The target is a DUF302 domain-containing protein from Acidithiobacillus, possibly just one domain of it.

Target sequence: MDNSLLAGLFHWYSPYDVAQTARQLEDALKVQGFTIFTHFDHSRAAQEVGYQMLPTEVLVFGNPKGGTPLMLAAPTLAIDLPSKILIRQDKNLTVEVFFNRRALK

Starting nanobody: QVQLVETGGGLVQPGGSLKLSCAASGSLSNLLDAGWYRQAPGKQRELVATMGGDGATKSEDSVKGRFTISRDNAKNTVYLQMNSLKPEDTAVYYCNAVLLGGDIEQYWGQGTQVTVSS

Predicted starting complex, target first:
Amino acid sequence: MDNSLLAGLFHWYSPYDVAQTARQLEDALKVQGFTIFTHFDHSRAAQEVGYQMLPTEVLVFGNPKGGTPLMLAAPTLAIDLPSKILIRQDKNLTVEVFFNRRALK
Amino acid sequence: QVQLVETGGGLVQPGGSLKLSCAASGSLSNLLDAGWYRQAPGKQRELVATMGGDGATKSEDSVKGRFTISRDNAKNTVYLQMNSLKPEDTAVYYCNAVLLGGDIEQYWGQGTQVTVSS
């Protein structure tokens, strides 16, 4: 079954582990002119407060040349920018990449 | 924008081989990921094999050692080499591509039937 019922969110599978998938995506994004603003490691943060969490990382990225005109036209879009990619390992040890398409609009 | 068309399916005997092709209507130079999926009647669609943008591949356990994903960038085509075919491999096979241009976009083909029967 296609998971398209999650409107605006689509995903795919990576042959790499979470850390390597994140590095590959960062490199591809940089080649295409995006800036990587920050990187969150949720599983590391969970460990620091006493929880175990399967590898989970978020890349925050954008291009001010594209994003700034959008926010000038519709200022409340700032809550949805910059764009984010989620990379996570599921319970079957498969690495999934999720992207919310709305954030690139 | 990009269309994916699968070919190469058909009827094959157990133990045989097939090579599926997924021709893209545009460049795959910005490929983040390509994948082959399959869906047998009455079953959920499942991942078969995936390939990252730098060419690293992974085949799922059910087909490991028998199926290999690859690509030819000059032809904008992704392949699935299927060896040692079994009746349980009978399914419609779908191609998926994730591309990074000005946006991240995911494309699916319409599928090609593979039937493994004596």

Residues are numbered sequentially along each chain, not by an antibody scheme. The nanobody lies along the target's F10–Y13 strand, with CDR2 against the P15–Y16 loop, while CDR1 and CDR3 also reach the helix running through Q24 and Q32. Every structure and change in binding here is computed, not measured. Edits are always to the binder, and the residues they touch are the target's.

## N30L

In CDR1, N30 hydrogen-bonds to the target's Q32. With N30L, would the nanobody be a poorer predicted binder?

Yes, much poorer, and the model cannot place it reliably. Leucine has no amide, so losing the polar contact may be responsible.

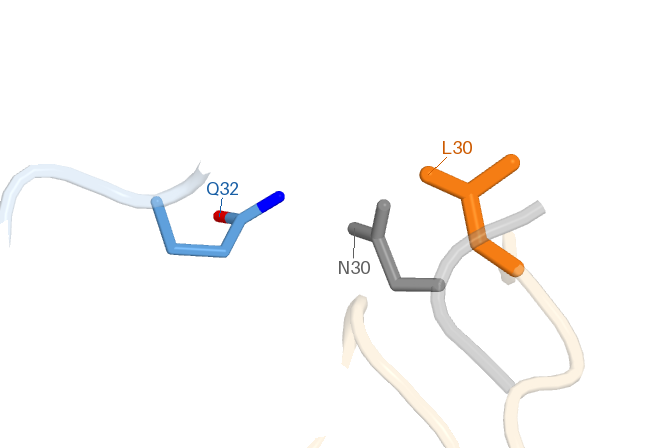
N30L overlaid on the earlier pose beside target Q32, with the old side chain gray, the new one orange and target residues blue. Here and below, any dashes link polar atoms that lie close in one sampled model; the description keeps to bonds found in a majority of the models.

## D54G and I104F

D54 in CDR2 rests against Y16 and hydrogen-bonds to it and Q24. I104 in CDR3 nestles among W12, I85 and F99. Would the model prefer D54G with I104F to the starting design?

No, it strongly favors the start and finds no dependable pose. Either the missing carboxylate or the bulky ring could be the cause.

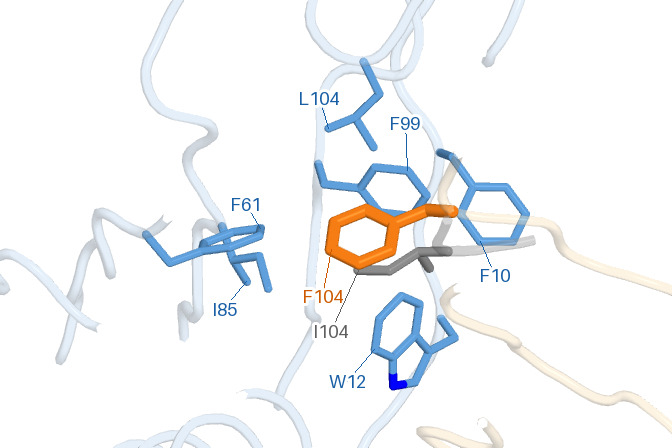
I104F among target F10, W12, I85 and F99.

## D54S and K58Y

D54 bonds to Y16 and Q24, while K58, also in CDR2, leans on P15. Where does D54S with K58Y land in predicted binding?

Far below the start, with an uncertain placement. Both failed pairs remove D54, which suggests it matters, though neither isolates it.

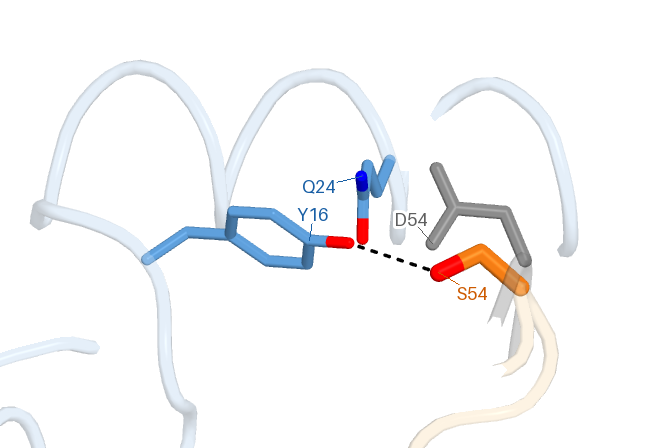
D54S near target Y16 and Q24.

## L100R

CDR3's L100 lies against A28, L29 and Q32 on the helix. Suppose it becomes arginine: is weaker binding expected?

Yes, far weaker, and no convincing complex forms. This largely nonpolar patch probably offers little to compensate for burying a charge.

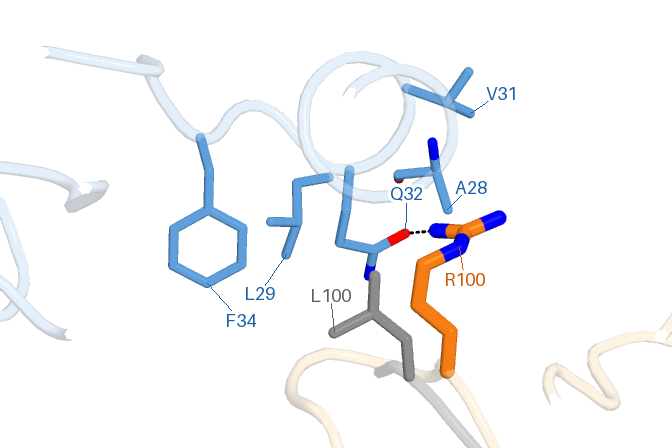
L100R by target A28, L29, Q32 and F34.

## Q106E

Q106 in CDR3 touches F10 and hydrogen-bonds to the backbone of H11. Would Q106E be preferred in the predictions?

No, the start wins by a wide margin, and the variant's pose is unresolved. Glutamate keeps the shape but adds charge and loses a hydrogen-bond donor, which the strand edge may need.

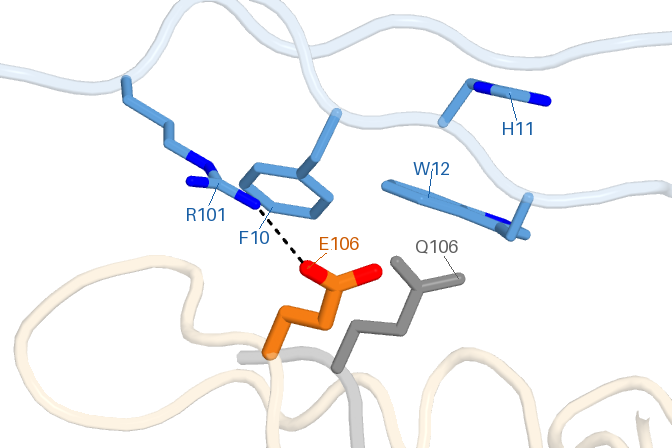
Q106E beside target F10, H11 and W12.

## A56G

A56 in CDR2 sits against Y16. Where does A56G rank in modelled binding?

Above the start, so it becomes the best design so far. The binder's backbone at G56 now hydrogen-bonds to Y16, perhaps because removing the methyl allows a closer approach.

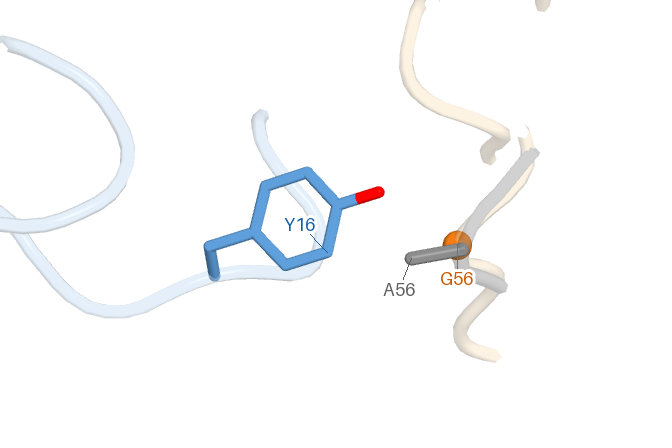
A56G next to target Y16.

## G52I

G52 in CDR2 only grazes P15 and Y16. Would G52I make the binder poorer in the model?

Yes, much poorer. I52 makes contact with both residues, but the binder's T50 leaves P15 and its D54 loses hold of Y16. The branched side chain seems to wedge its neighbors away.

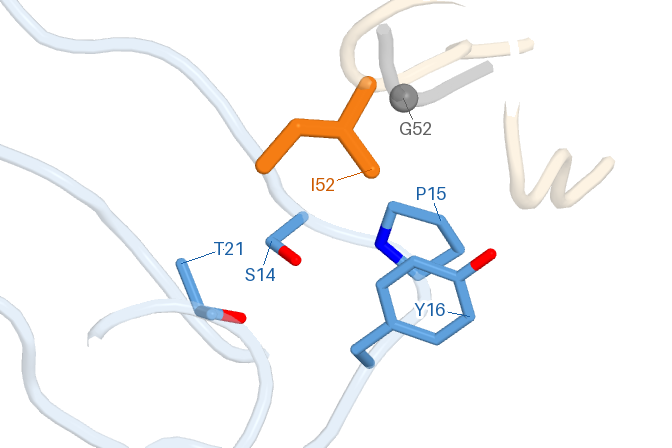
G52I against target P15 and Y16.

## D33E and D103L

D33 in CDR1 touches W12, and in the starting complex CDR3's D103 forms a salt bridge with the target's R101. Is D33E with D103L predicted to beat the best design so far?

No, it falls far short and has no trustworthy pose. The longer acid may fit badly, or the lost charge may matter; the pair cannot tell us which.

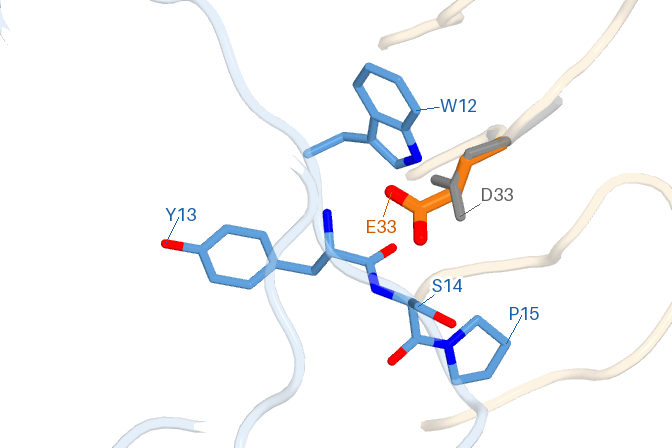
D33E overlaid on the earlier pose near target W12 and Y13.

## G101R

The binder's G101, in CDR3, brushes Q32 and F34. Where does G101R fall in predicted binding?

On par with the best design so far, which stays. The arginine only skims Q32, and a salt bridge between binder E105 and target R101 disappears at no evident cost. The new side chain probably points mostly into solvent.

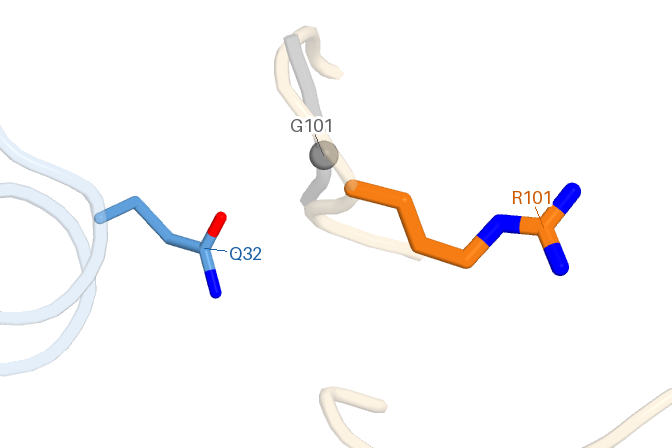
G101R near target Q32.

## T50D

T50 in CDR2 hydrogen-bonds to the backbone of Y13 and touches P15. Suppose T50D is present: does predicted binding suffer?

Yes, severely, and the model settles on no clear arrangement. Aspartate likely cannot replace the hydroxyl as a donor, and it brings charge into a sheltered spot.

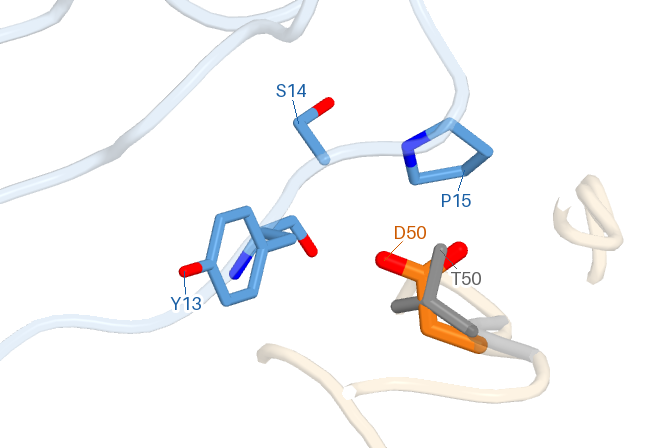
T50D overlaid on the earlier pose by target Y13, S14 and P15.

## N30Y

In the best design so far, N30 makes only glancing contact with Q32. Would the model prefer N30Y?

No, it favors asparagine. The nanobody adopts a different pose, with Y30 against W12 and V97 and hydrogen-bonded to the backbone of Y13. Together with N30L, this suggests that a small polar side chain suits the original pose.

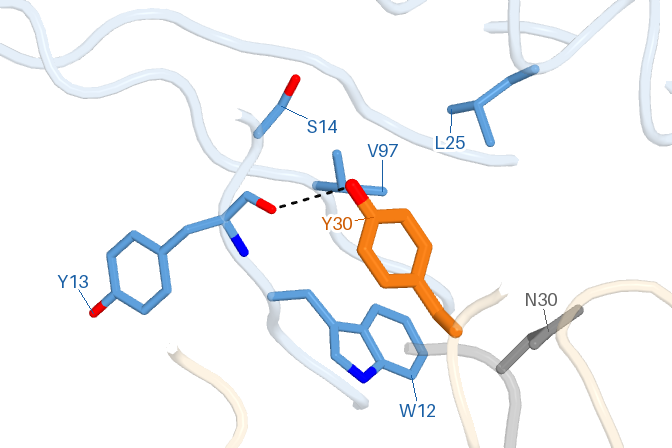
N30Y near target W12, Y13 and V97, with the two binders overlaid.

## I104W

The binder's I104 now sits among F10, W12, I85 and F99. Where does I104W land in computed binding?

Far below the best design so far. The pose changes, and W104 meets the target's F34, F61, S83, F99 and L104. Tryptophan is probably too large for the original niche, and its new contacts do not compensate.

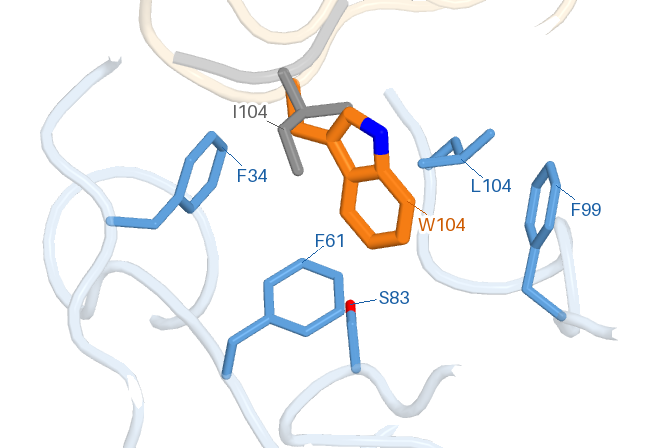
I104W among target F34, F61, F99 and L104, with the two binders overlaid.

## D33L

D33 lies against W12. Would D33L be expected to weaken binding?

Yes. L33 touches W12 and S14, but the binder's T50 trades its hydrogen bond to the Y13 backbone for nonpolar contact, and D54 no longer rests against Y16. A greasy side chain seems to disturb the polar contacts along this strand.

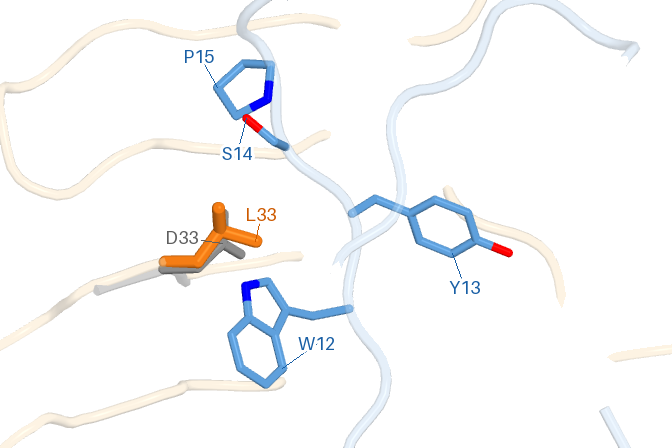
D33L beside target W12, Y13 and S14.

## G52A and G102A

G52 is just within reach of P15 and Y16, as CDR3's G102 is of F34. Would G52A with G102A be preferred in the predictions?

Yes, and both edits are carried forward. A52 settles against P15 and Y16, A102 still only grazes F34, and the binder's D54 gives up its bond to Q24. A methyl filling the gap at 52 is a plausible explanation, but neither edit is tested alone.

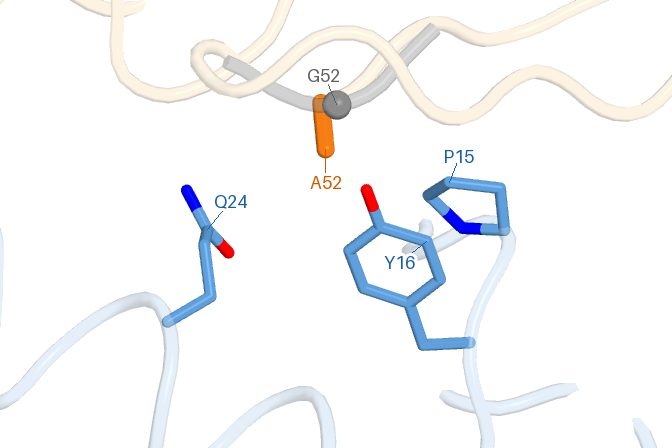
G52A by target P15, Y16 and Q24.

## A52I

A52 now contacts P15 and Y16. Where does A52I stand in modelled binding?

Far below the best design so far. I52 touches the same residues, while the binder's D54 again stops resting against Y16. There appears to be room for a methyl and little more.

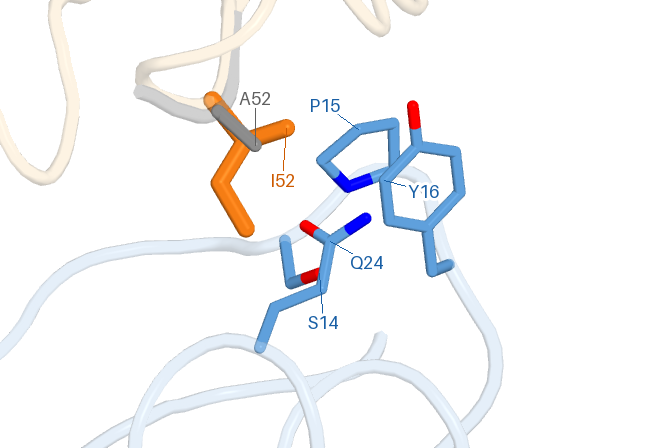
A52I against target P15 and Y16.

## G56S and L100M

G56 bonds to Y16 through its backbone, and L100 covers A28, L29, Q32 and F34. With G56S and L100M, is the binder predicted to be poorer?

Yes, much poorer. S56 touches and hydrogen-bonds to Y16, and binder D54 regains Q24, but M100 misses A28. In CDR1, N30 loses its hydrogen bond to Q32 and L32 leaves W12. Those losses may outweigh the gains, though neither edit can be singled out.

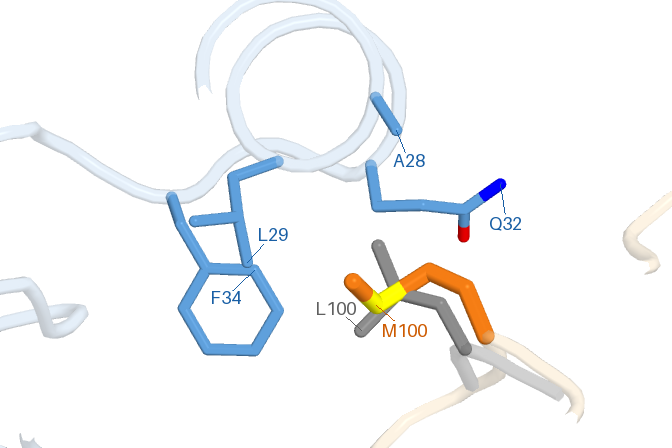
L100M near target A28, L29, Q32 and F34.

## D33N

D33 still touches W12. Would the model prefer D33N to the best design so far?

Yes, and the edit is kept. N33 stays against W12 and adds a hydrogen bond to the backbone of Y13, although binder L32 loses contact with W12. The amide keeps aspartate's size and can donate to a backbone carbonyl, which could explain why it succeeds where leucine does not.

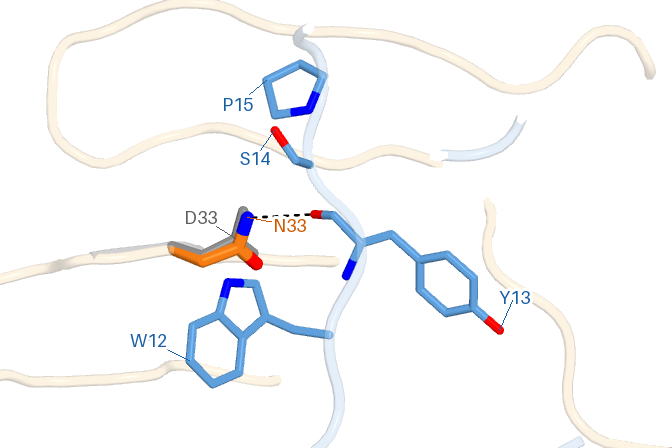
D33N beside target W12 and Y13.

## G56P and I104T

G56 has its backbone bond to Y16, and the binder's I104 contacts I85 and F99. Where does G56P with I104T land in predicted binding?

Far below the best design so far. P56 touches Y16 without the hydrogen bond, T104 meets F10 and F99 but not I85, and binder L32 returns to W12. Proline lacks a backbone NH and threonine is less hydrophobic, so either could be responsible.

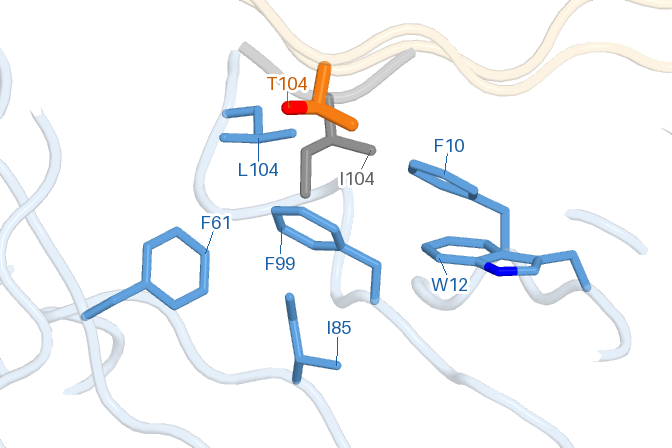
I104T among target F10, I85 and F99.

## G101L

The binder's G101 remains at the fringe of Q32 and F34. Suppose it becomes leucine: is poorer binding predicted?

No, it is about as good, and the best design so far stays. L101 finds no lasting contact, and binder L100 slips off A28. As with arginine, the side chain seems to lie outside the interface.

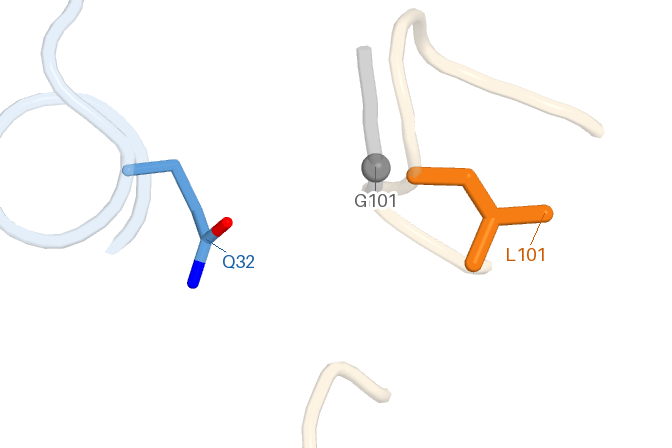
G101L near target Q32.

## What the target favors

The best design overall carries D33N, G52A, A56G and G102A. It is predicted to bind far better than the start, with a confidently modelled interface.

Final sequence: QVQLVETGGGLVQPGGSLKLSCAASGSLSNLLNAGWYRQAPGKQRELVATMAGDGGTKSEDSVKGRFTISRDNAKNTVYLQMNSLKPEDTAVYYCNAVLLGADIEQYWGQGTQVTVSS

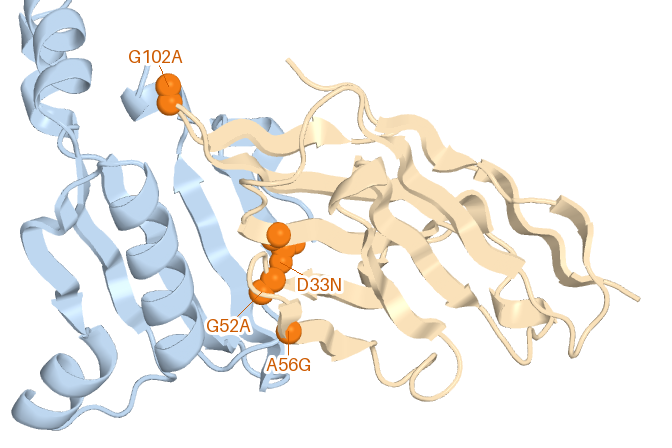
The final complex, with the target pale blue, the binder pale orange and the changed side chains as orange spheres.

Along the target's F10–Y13 strand, the predictions favor uncharged polar side chains that hydrogen-bond to the backbone: the binder's N33, T50 and Q106. Binder Y37, L47 and V98 cover the target's aromatic rings there, though they go untested. At the target's P15–Y16 loop, the favored arrangement is compact, with alanine at binder position 52, glycine at 56 and D54 kept against the tyrosine.

The nonpolar patches appear to suit medium-sized aliphatic residues, with binder L100 on the helix and I104 against target I85 and F99. Binder position 30 favors asparagine facing target Q32, while position 101 tolerates arginine or leucine without benefit.

The predictions argue against acids at binder positions 50 and 106, arginine at 100, the hydrophobic replacements tried at 30 and 33, and bulk at 52 or 104. They favor small adjustments that add a hydrogen bond or fill a gap without pushing neighboring contacts apart.